# Side-chain substitutions in a minibinder against a response regulator

The target is a response regulator transcription factor from Lachnospiraceae, possibly a single domain of it: MKNRILVVEDERIISDLICMNLEAAGYETRAVYDGSEAAGLLREQGQEAADLALVDIMLPGMDGFALMELFQGKHIPVIYLTAKADVTSKVRGLKLGAEDYIVKPFEVLELLVRMEKVLERTGKMKPELCYGDLVVDLNMHRVWEGGAEVDLKSPPNRAMQLARAANRITT

The starting design is a 66-residue minibinder: SRIPAHAQRILDHLREDAAEPEAKHTIEEIDMLTRGLRLGAGDDPVLQRIARQAIEVLAAMRRRLQ

Predicted starting complex, target first:
Amino acid sequence: MKNRILVVEDERIISDLICMNLEAAGYETRAVYDGSEAAGLLREQGQEAADLALVDIMLPGMDGFALMELFQGKHIPVIYLTAKADVTSKVRGLKLGAEDYIVKPFEVLELLVRMEKVLERTGKMKPELCYGDLVVDLNMHRVWEGGAEVDLKSPPNRAMQLARAANRITT
Amino acid sequence: SRIPAHAQRILDHLREDAAEPEAKHTIEEIDMLTRGLRLGAGDDPVLQRIARQAIEVLAAMRRRLQ
Repeated sequence: MKNRILVVEDERIISDLICMNLEAAGYETRAVYDGSEAAGLLREQGQEAADLALVDIMLPGMDGFALMELFQGKHIPVIYLTAKADVTSKVRGLKLGAEDYIVKPFEVLELLVRMEKVLERTGKMKPELCYGDLVVDLNMHRVWEGGAEVDLKSPPNRAMQLARAANRITT
Repeated sequence: SRIPAHAQRILDHLREDAAEPEAKHTIEEIDMLTRGLRLGAGDDPVLQRIARQAIEVLAAMRRRLQ
């Protein structure tokens, strides 16, 4: 069972790269490339459209600030993920109800941790984190690599590196 | 899994954007996302190949913008 993430980004290569990184981390993704597509998807599928949306403010058609009302009406939490770095835009986005505001360019591991925090805070977090061939059960503190369970007390391994990176970002 | 088909589309789009990089993307955004993909790829040979090819395209884009 995977969390579904809606990515609202008009730049195709950026959207594709975001989706690939999220899928490598164990999310399912849906992409739309303008505000009208996003609005249409929300009308058609409602709350089932996504567990979380990553929304660029600077979109053709309906901008990302205007989309917030639609997402809130469907109870889908929003993280703004945008090049608009000015304080006024950040304050506006958060006052409109965004769960977080992340300025491009960003570190992928930072995005993943911030998404996890929002999913946990909104009660939508699945108990399993995947990244490449690593599978982490956050409830049982067990890790699999390539389908084989890993002893976390062994010398350094990629699963421990991922867990440490995630903890550093959140602390 | 649709990862191989999706990954090939990413590479195709990146190669197209290398021809007109200033108009659509920042190299810094693509570079950060590509570095994330290399970290997430693990031992997957398809994702590793695409990450390497993306790095080659980014190098070409940087030379064209100089």

The site centers on a target helix whose hydrophobic I13, I14, L17 and M20 lie among the polar R12, D16, N21 and E23. Beside it runs the target segment from P105 to L109. The binder meets this surface with its first two helices.

All structures and binding outcomes here are computed predictions, with no experimental measurement behind them. Each variant is made from, and compared with, the working design, meaning the best so far. Residues belong to the binder unless marked as the target's.

## 1. I3L/L33A

I3L/L33A is predicted to bind worse than the starting design. On helix 1, I3 only grazes target M20 and E23, whereas L33 on helix 2 nestles against target I14, L17, I18 and F106. Alanine probably leaves that hydrophobic patch underfilled, although the variant has no reliable pose to confirm this.

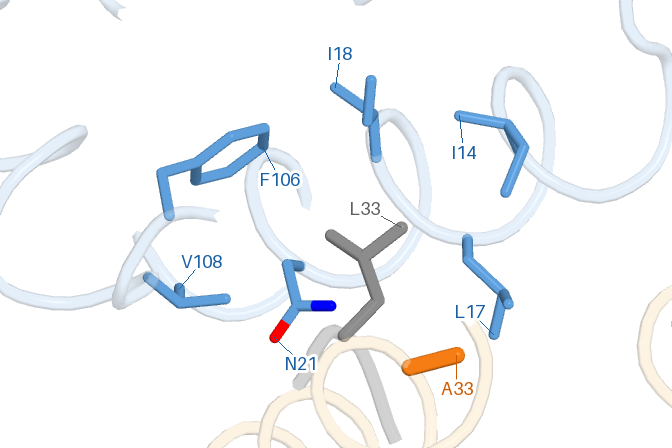
L33A overlaid on the working design's pose near target I14, L17, I18 and F106, with the old side chain gray, the new orange and target residues blue. Dashes in these pictures mark polar contacts in a single prediction; the text follows the consensus of the predictions, so the two can differ.

## 2. K24R/E29R

The predicted effect of K24R/E29R is negative. Loop residue K24 has no persistent target contact, while E29 on helix 2 rests against target K104 and P105. Placing arginine beside that lysine could cause repulsion, but the new contacts are uncertain.

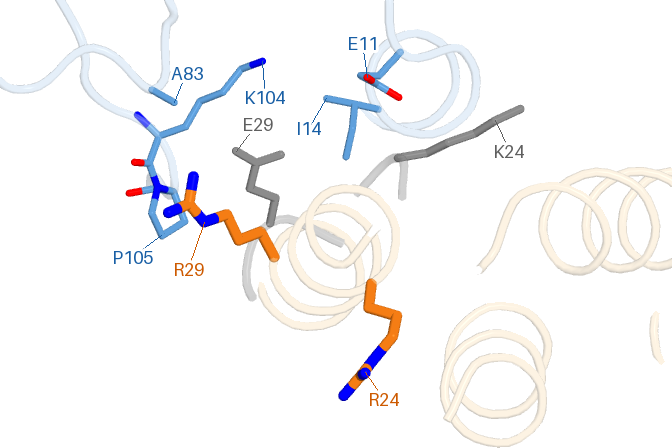
K24R/E29R overlaid on the working design's pose, with target E11, K104 and P105.

## 3. L14A/L37F/D43W

With L14A/L37F/D43W, predicted binding is worse. Beforehand, L14 touches target I13, L37 touches target M20, and loop residue D43 sits near the like-charged target D133. Any relief of repulsion may be outweighed by lost packing or added bulk; no dependable pose emerges to separate these possibilities.

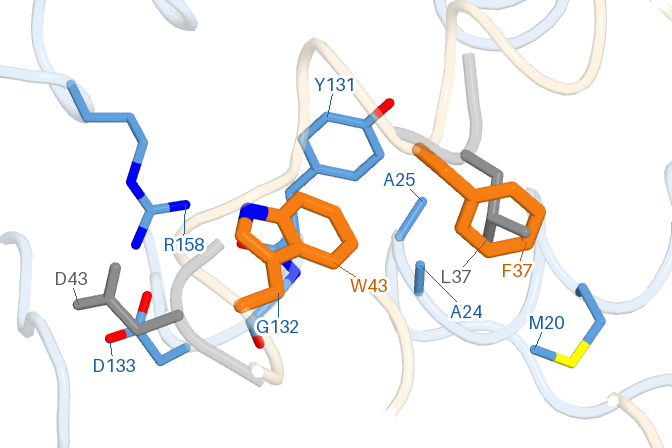
L37F/D43W overlaid on the working design's pose, with target M20, Y131 and D133.

## 4. A7G/T34S/L37E

A7G/T34S/L37E has a negative predicted effect. A7 and L37 both lie against target M20, and T34 brushes target L17. Glycine can loosen a helix, and glutamate brings charge to a nonpolar contact. Either could matter, but the variant's placement is unresolved.

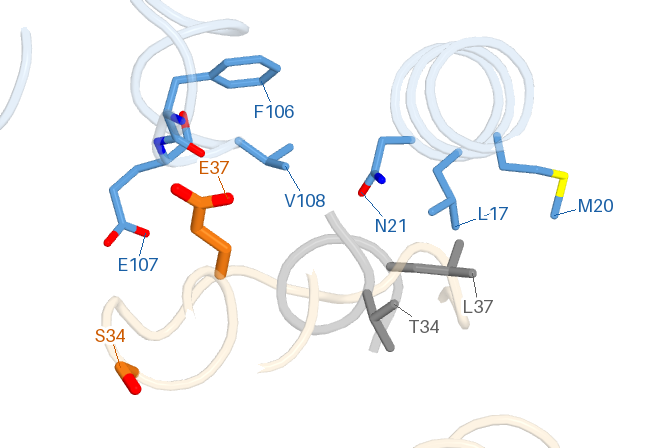
T34S/L37E overlaid on the working design's pose, with target L17, M20 and N21.

## 5. I3R/A7V/K24R

I3R/A7V/K24R is predicted to bind worse. Of the original residues, only A7 packs firmly, against target M20. Valine is larger and less favorable in helices, so it may fit poorly there, though without a trustworthy pose the arginines cannot be excluded as causes.

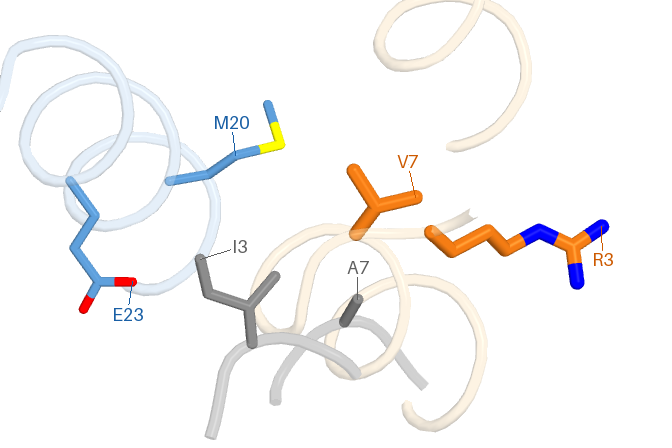
I3R/A7V with target M20 and E23.

## 6. L33F/G36Y

For L33F/G36Y, the predicted effect is negative, and the starting sequence remains the working design. L33 occupies the patch around target L17, while the G36 backbone hydrogen-bonds to target Y131. Aromatic rings one turn apart may crowd this face, although their positions cannot be established.

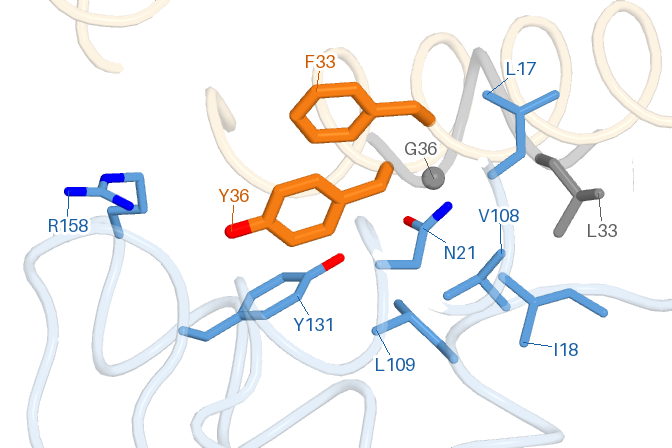
L33F/G36Y overlaid on the working design's pose, with target L17, N21 and Y131.

## 7. R15E/E28A

R15E/E28A is predicted to bind far better and becomes the working design. Position 15 on helix 1 has no lasting target contact before or after. On helix 2, E28 leans on target P105, which A28 scarcely reaches.

The binder shifts. R2 and I3 gain packing against target E23, and R2 hydrogen-bonds to target T29. Meanwhile I10 leaves target M20, and E29 leaves target K104 and P105. Shortening residue 28 may let helix 1 settle more favorably, but neither substitution is tested alone.

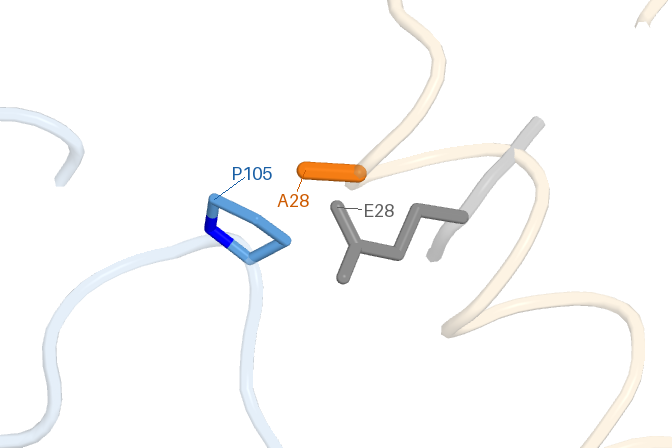
E28A beside target P105.

## 8. I10M/L14K/L33M

Against the new working design, I10M/L14K/L33M is predicted to bind far worse. I10 lies against target D16 and L17, while L14 and L33 now share target I13. The variant adopts a different pose in which none of the replacements holds a contact. Introducing charge and flexibility plausibly disrupts this largely hydrophobic cluster.

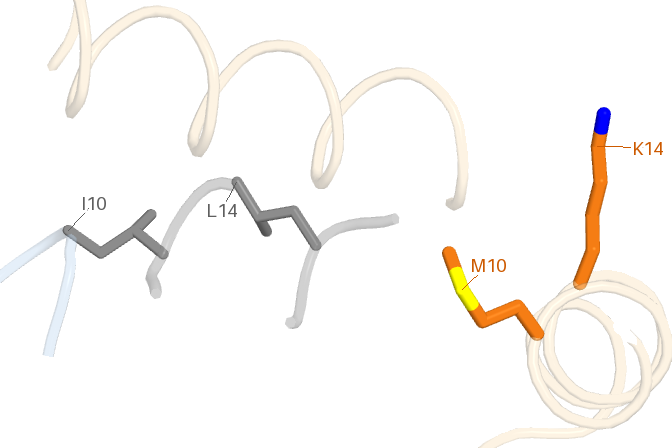
I10M/L14K with the old binder overlaid on the new pose, and no target residue near enough to draw.

## 9. D17Y/G36D

The predicted effect of D17Y/G36D is strongly negative. D17 only skims target I13, but the G36 backbone now hydrogen-bonds to target N21. Glycine allows a close approach that aspartate could obstruct. This remains an inference, since the variant cannot be placed reliably.

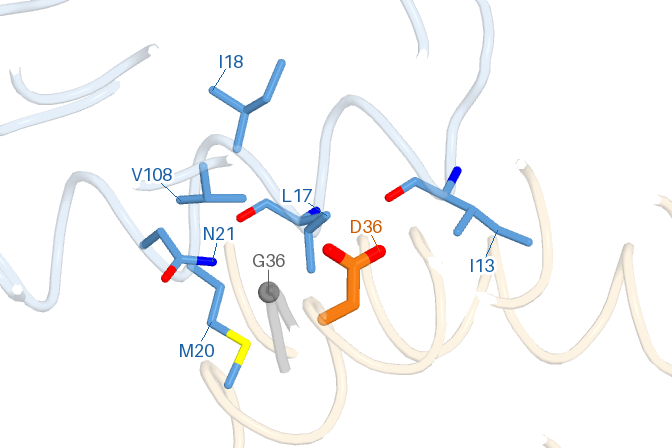
G36D overlaid on the working design's pose, with target L17, N21 and V108.

## 10. I3S/I10L/G36D

Predicted binding is far worse for I3S/I10L/G36D. In an altered pose, position 3 loses target E23 and A24, and position 36 loses target N21. Residue 10 trades target D16 and L17 for target R168, outside the site. The recurrence of G36D suggests that glycine matters, without isolating its contribution.

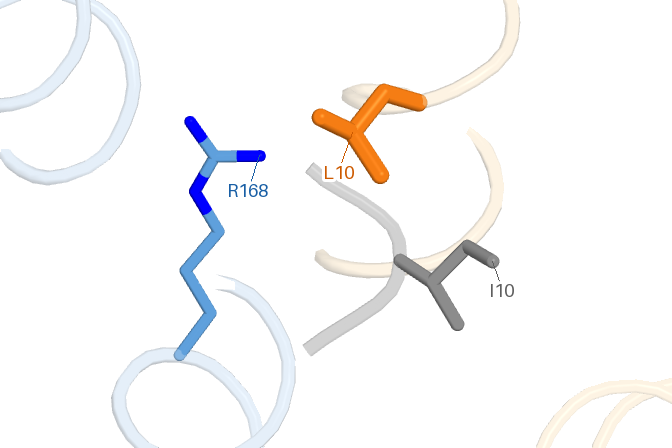
I10L near target R168, with the old binder overlaid on the new pose.

## 11. H6N/I10Y/G40E

H6N/I10Y/G40E has a large negative predicted effect. H6 hydrogen-bonds to target D16 and covers target C19 and M20, I10 packs alongside, and the G40 backbone bonds to target N21. Asparagine offers less packing surface, while tyrosine and glutamate need more room. No credible pose shows which matters most.

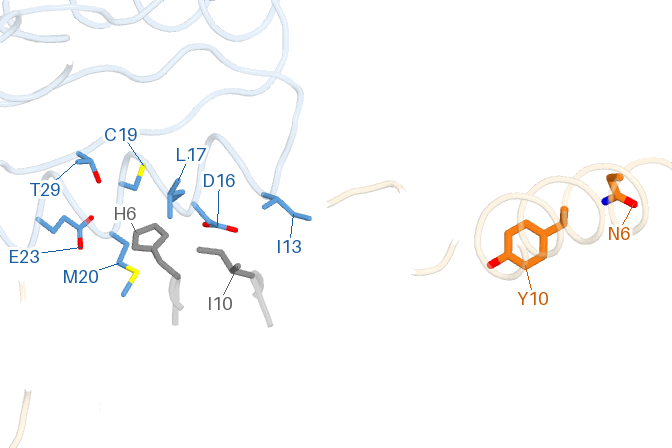
H6N/I10Y overlaid on the working design's pose, with target D16, L17, C19 and M20.

## 12. I10P/D17F/L33I

I10P/D17F/L33I is predicted to bind far worse. The original residues meet target I13, D16 and L17; the new contacts are uncertain. Proline lacks the backbone hydrogen needed within a helix, so distortion of helix 1 is a reasonable explanation. Such a disruption could mask whatever the other substitutions do.

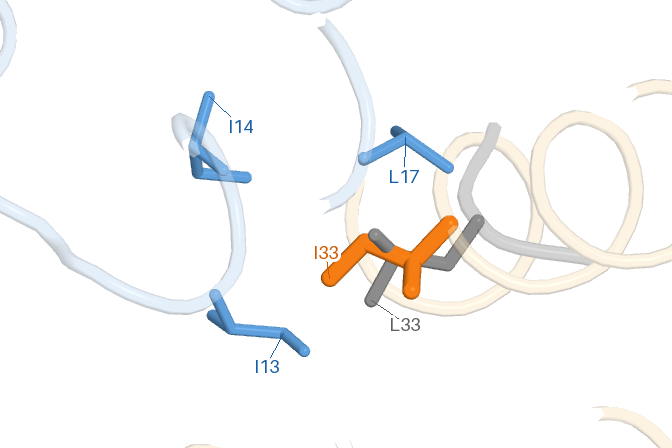
L33I with target I13, I14 and L17.

## 13. L14S/A28E/L33V

For L14S/A28E/L33V, the predicted effect is strongly negative, with no well-defined pose. Both leucines that contact target I13 become smaller, and one becomes polar, probably weakening the hydrophobic packing. A28E also restores the starting glutamate near target P105, which may oppose the earlier shift.

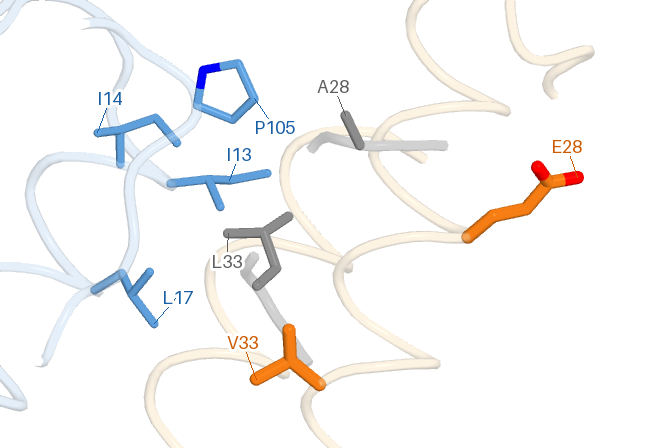
A28E/L33V overlaid on the working design's pose, with target I13, I14, L17 and P105.

## 14. H6V/L33H/R35K

H6V/L33H/R35K is predicted to bind much worse. Valine cannot reproduce the hydrogen bond from H6 to target D16, and histidine puts a polar ring where L33 meets target I13. R35 forms a salt bridge with target E107, which lysine could in principle preserve. The pose is too uncertain to tell.

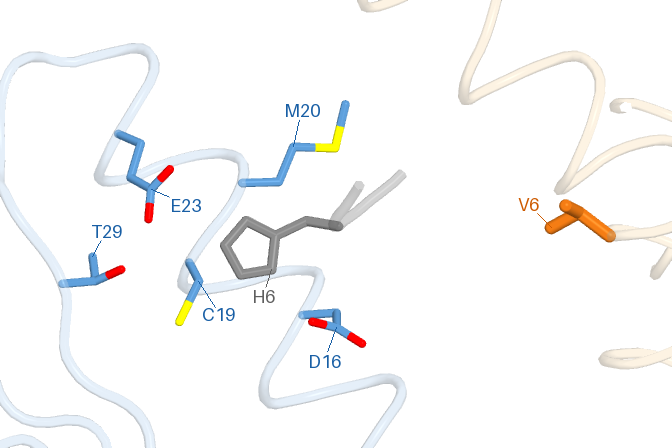
H6V overlaid on the working design's pose, with target D16, C19, M20 and E23.

## 15. I3F/L33F/L37F

The predicted effect of I3F/L33F/L37F is negative. F33 reaches beyond target I13 to target I14 and L17, and M32 also gains target L17. However, F3 only brushes target E23 and A24, where I3 packs, and F37 keeps target M20 but loses target L17.

R2, A7 and H13 also lose packing against target E23, M20 and R12, respectively. The larger rings appear to gain local contact at the expense of helix 1.

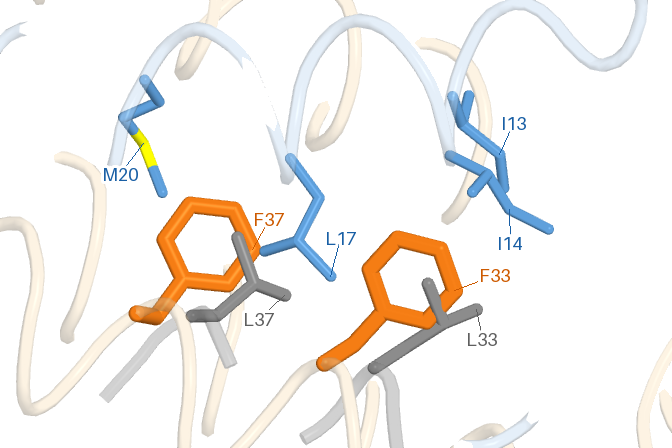
L33F/L37F with target I13, I14, L17 and M20.

## 16. E29F/R35K

With E29F/R35K, predicted binding is far worse. E29F removes a like charge near target E11, and R35K retains a positive charge for target E107, so both look reasonable on electrostatic grounds. No reliable pose results, and the old contacts do not explain so large a loss.

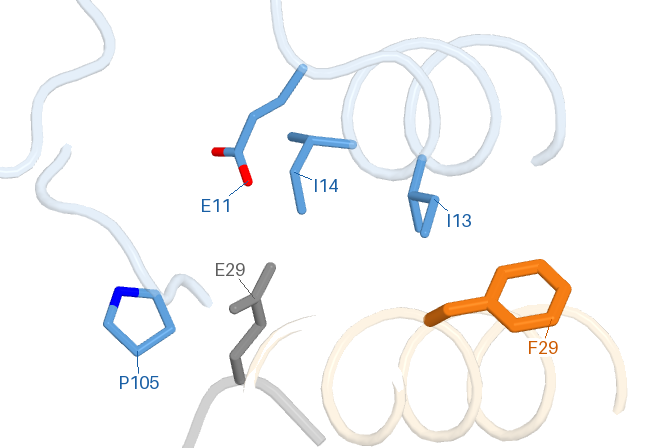
E29F overlaid on the working design's pose, with target E11, I13, I14 and P105.

## 17. D17E/R35M/L37S

The predicted effect of D17E/R35M/L37S is roughly neutral, and the substitutions are not kept. E17, like D17, grazes target I13. M35 gives up the salt bridge to target E107, and S37 retains only slight contact with target L17 and M20. Elsewhere, L33 gains target L17 and H6 loses packing against target D16. Neither the salt bridge nor a large residue 37 seems essential, although compensation is possible.

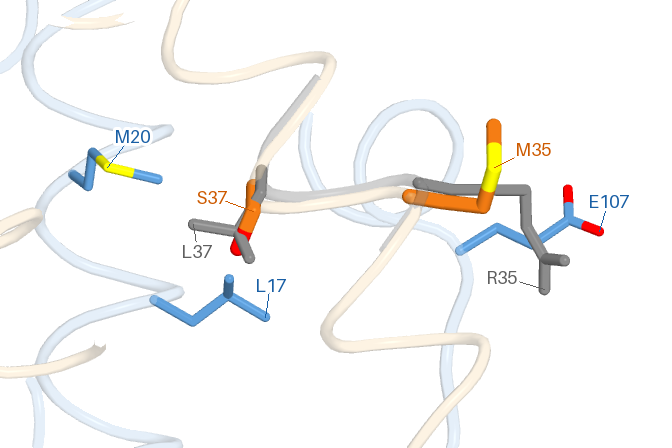
R35M/L37S with target L17, M20 and E107.

## 18. A23P/L33I/L37V

A23P/L33I/L37V is predicted to bind better and is carried forward. I33 keeps target I13 and adds target I14, while the shorter V37 eases away from target L17 and M20. Loop position 23 has no stable target contact in either form, though proline may stiffen the turn. Improved fit at 33 is plausible, but the three contributions cannot be separated.

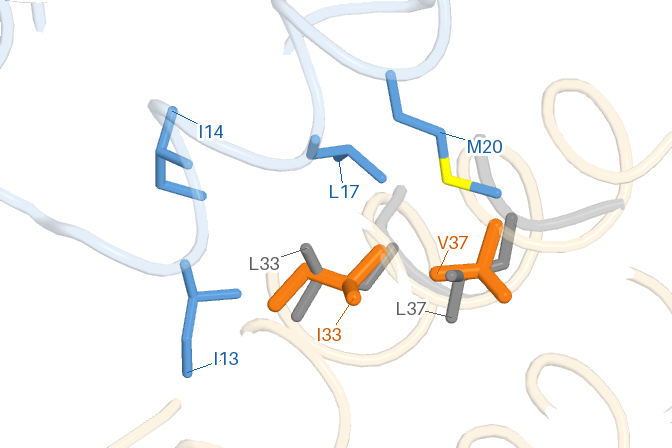
L33I/L37V with target I13, I14, L17 and M20.

## What the target wants from a binder

The best design, R15E/A23P/E28A/L33I/L37V, is predicted to bind far better than the start: SRIPAHAQRILDHLEEDAAEPEPKHTIAEIDMITRGVRLGAGDDPVLQRIARQAIEVLAAMRRRLQ

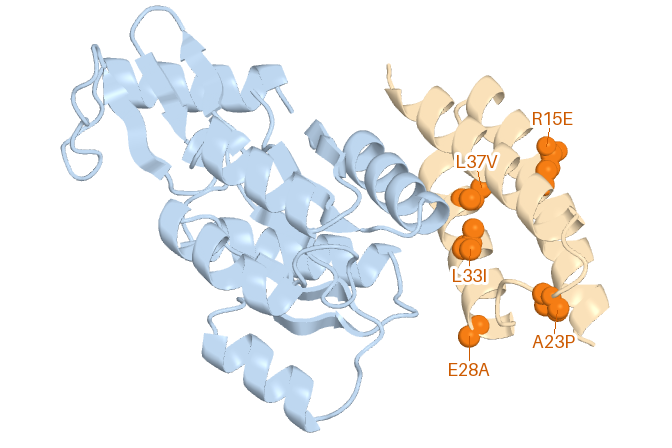
The final complex, with the target pale blue, the binder pale orange and side chains that differ from the start as orange spheres.

On helix 1, the predictions favor nonpolar side chains bordered by polar partners. I3 meets target E23 and A24, the small A7 meets target M20, I10 meets target D16 and L17, and L14 meets target I13. Around them, R2 and R9 form salt bridges with target E23 and D16, respectively. H6 hydrogen-bonds to those same acids while covering target C19 and M20, and H13 rests on target R12 and I13.

On helix 2, they favor a medium-sized aliphatic residue at 33 against target I13 and I14, and glycines at 36 and 40, whose backbones bond to target N21. Hydrophobic M32 covers target P105 and F106, and L39 covers target V108 and L109. Smaller side chains at 28 and 37 accompany the predicted gains, while the salt bridge from R35 to target E107 appears dispensable.

The predictions disfavor aromatic bulk at 33 and 37, small or polar residues at 14, proline within helix 1, and replacement of H6, I10 or the interface glycines. Because every variant combines substitutions, these preferences are inferred from patterns across variants.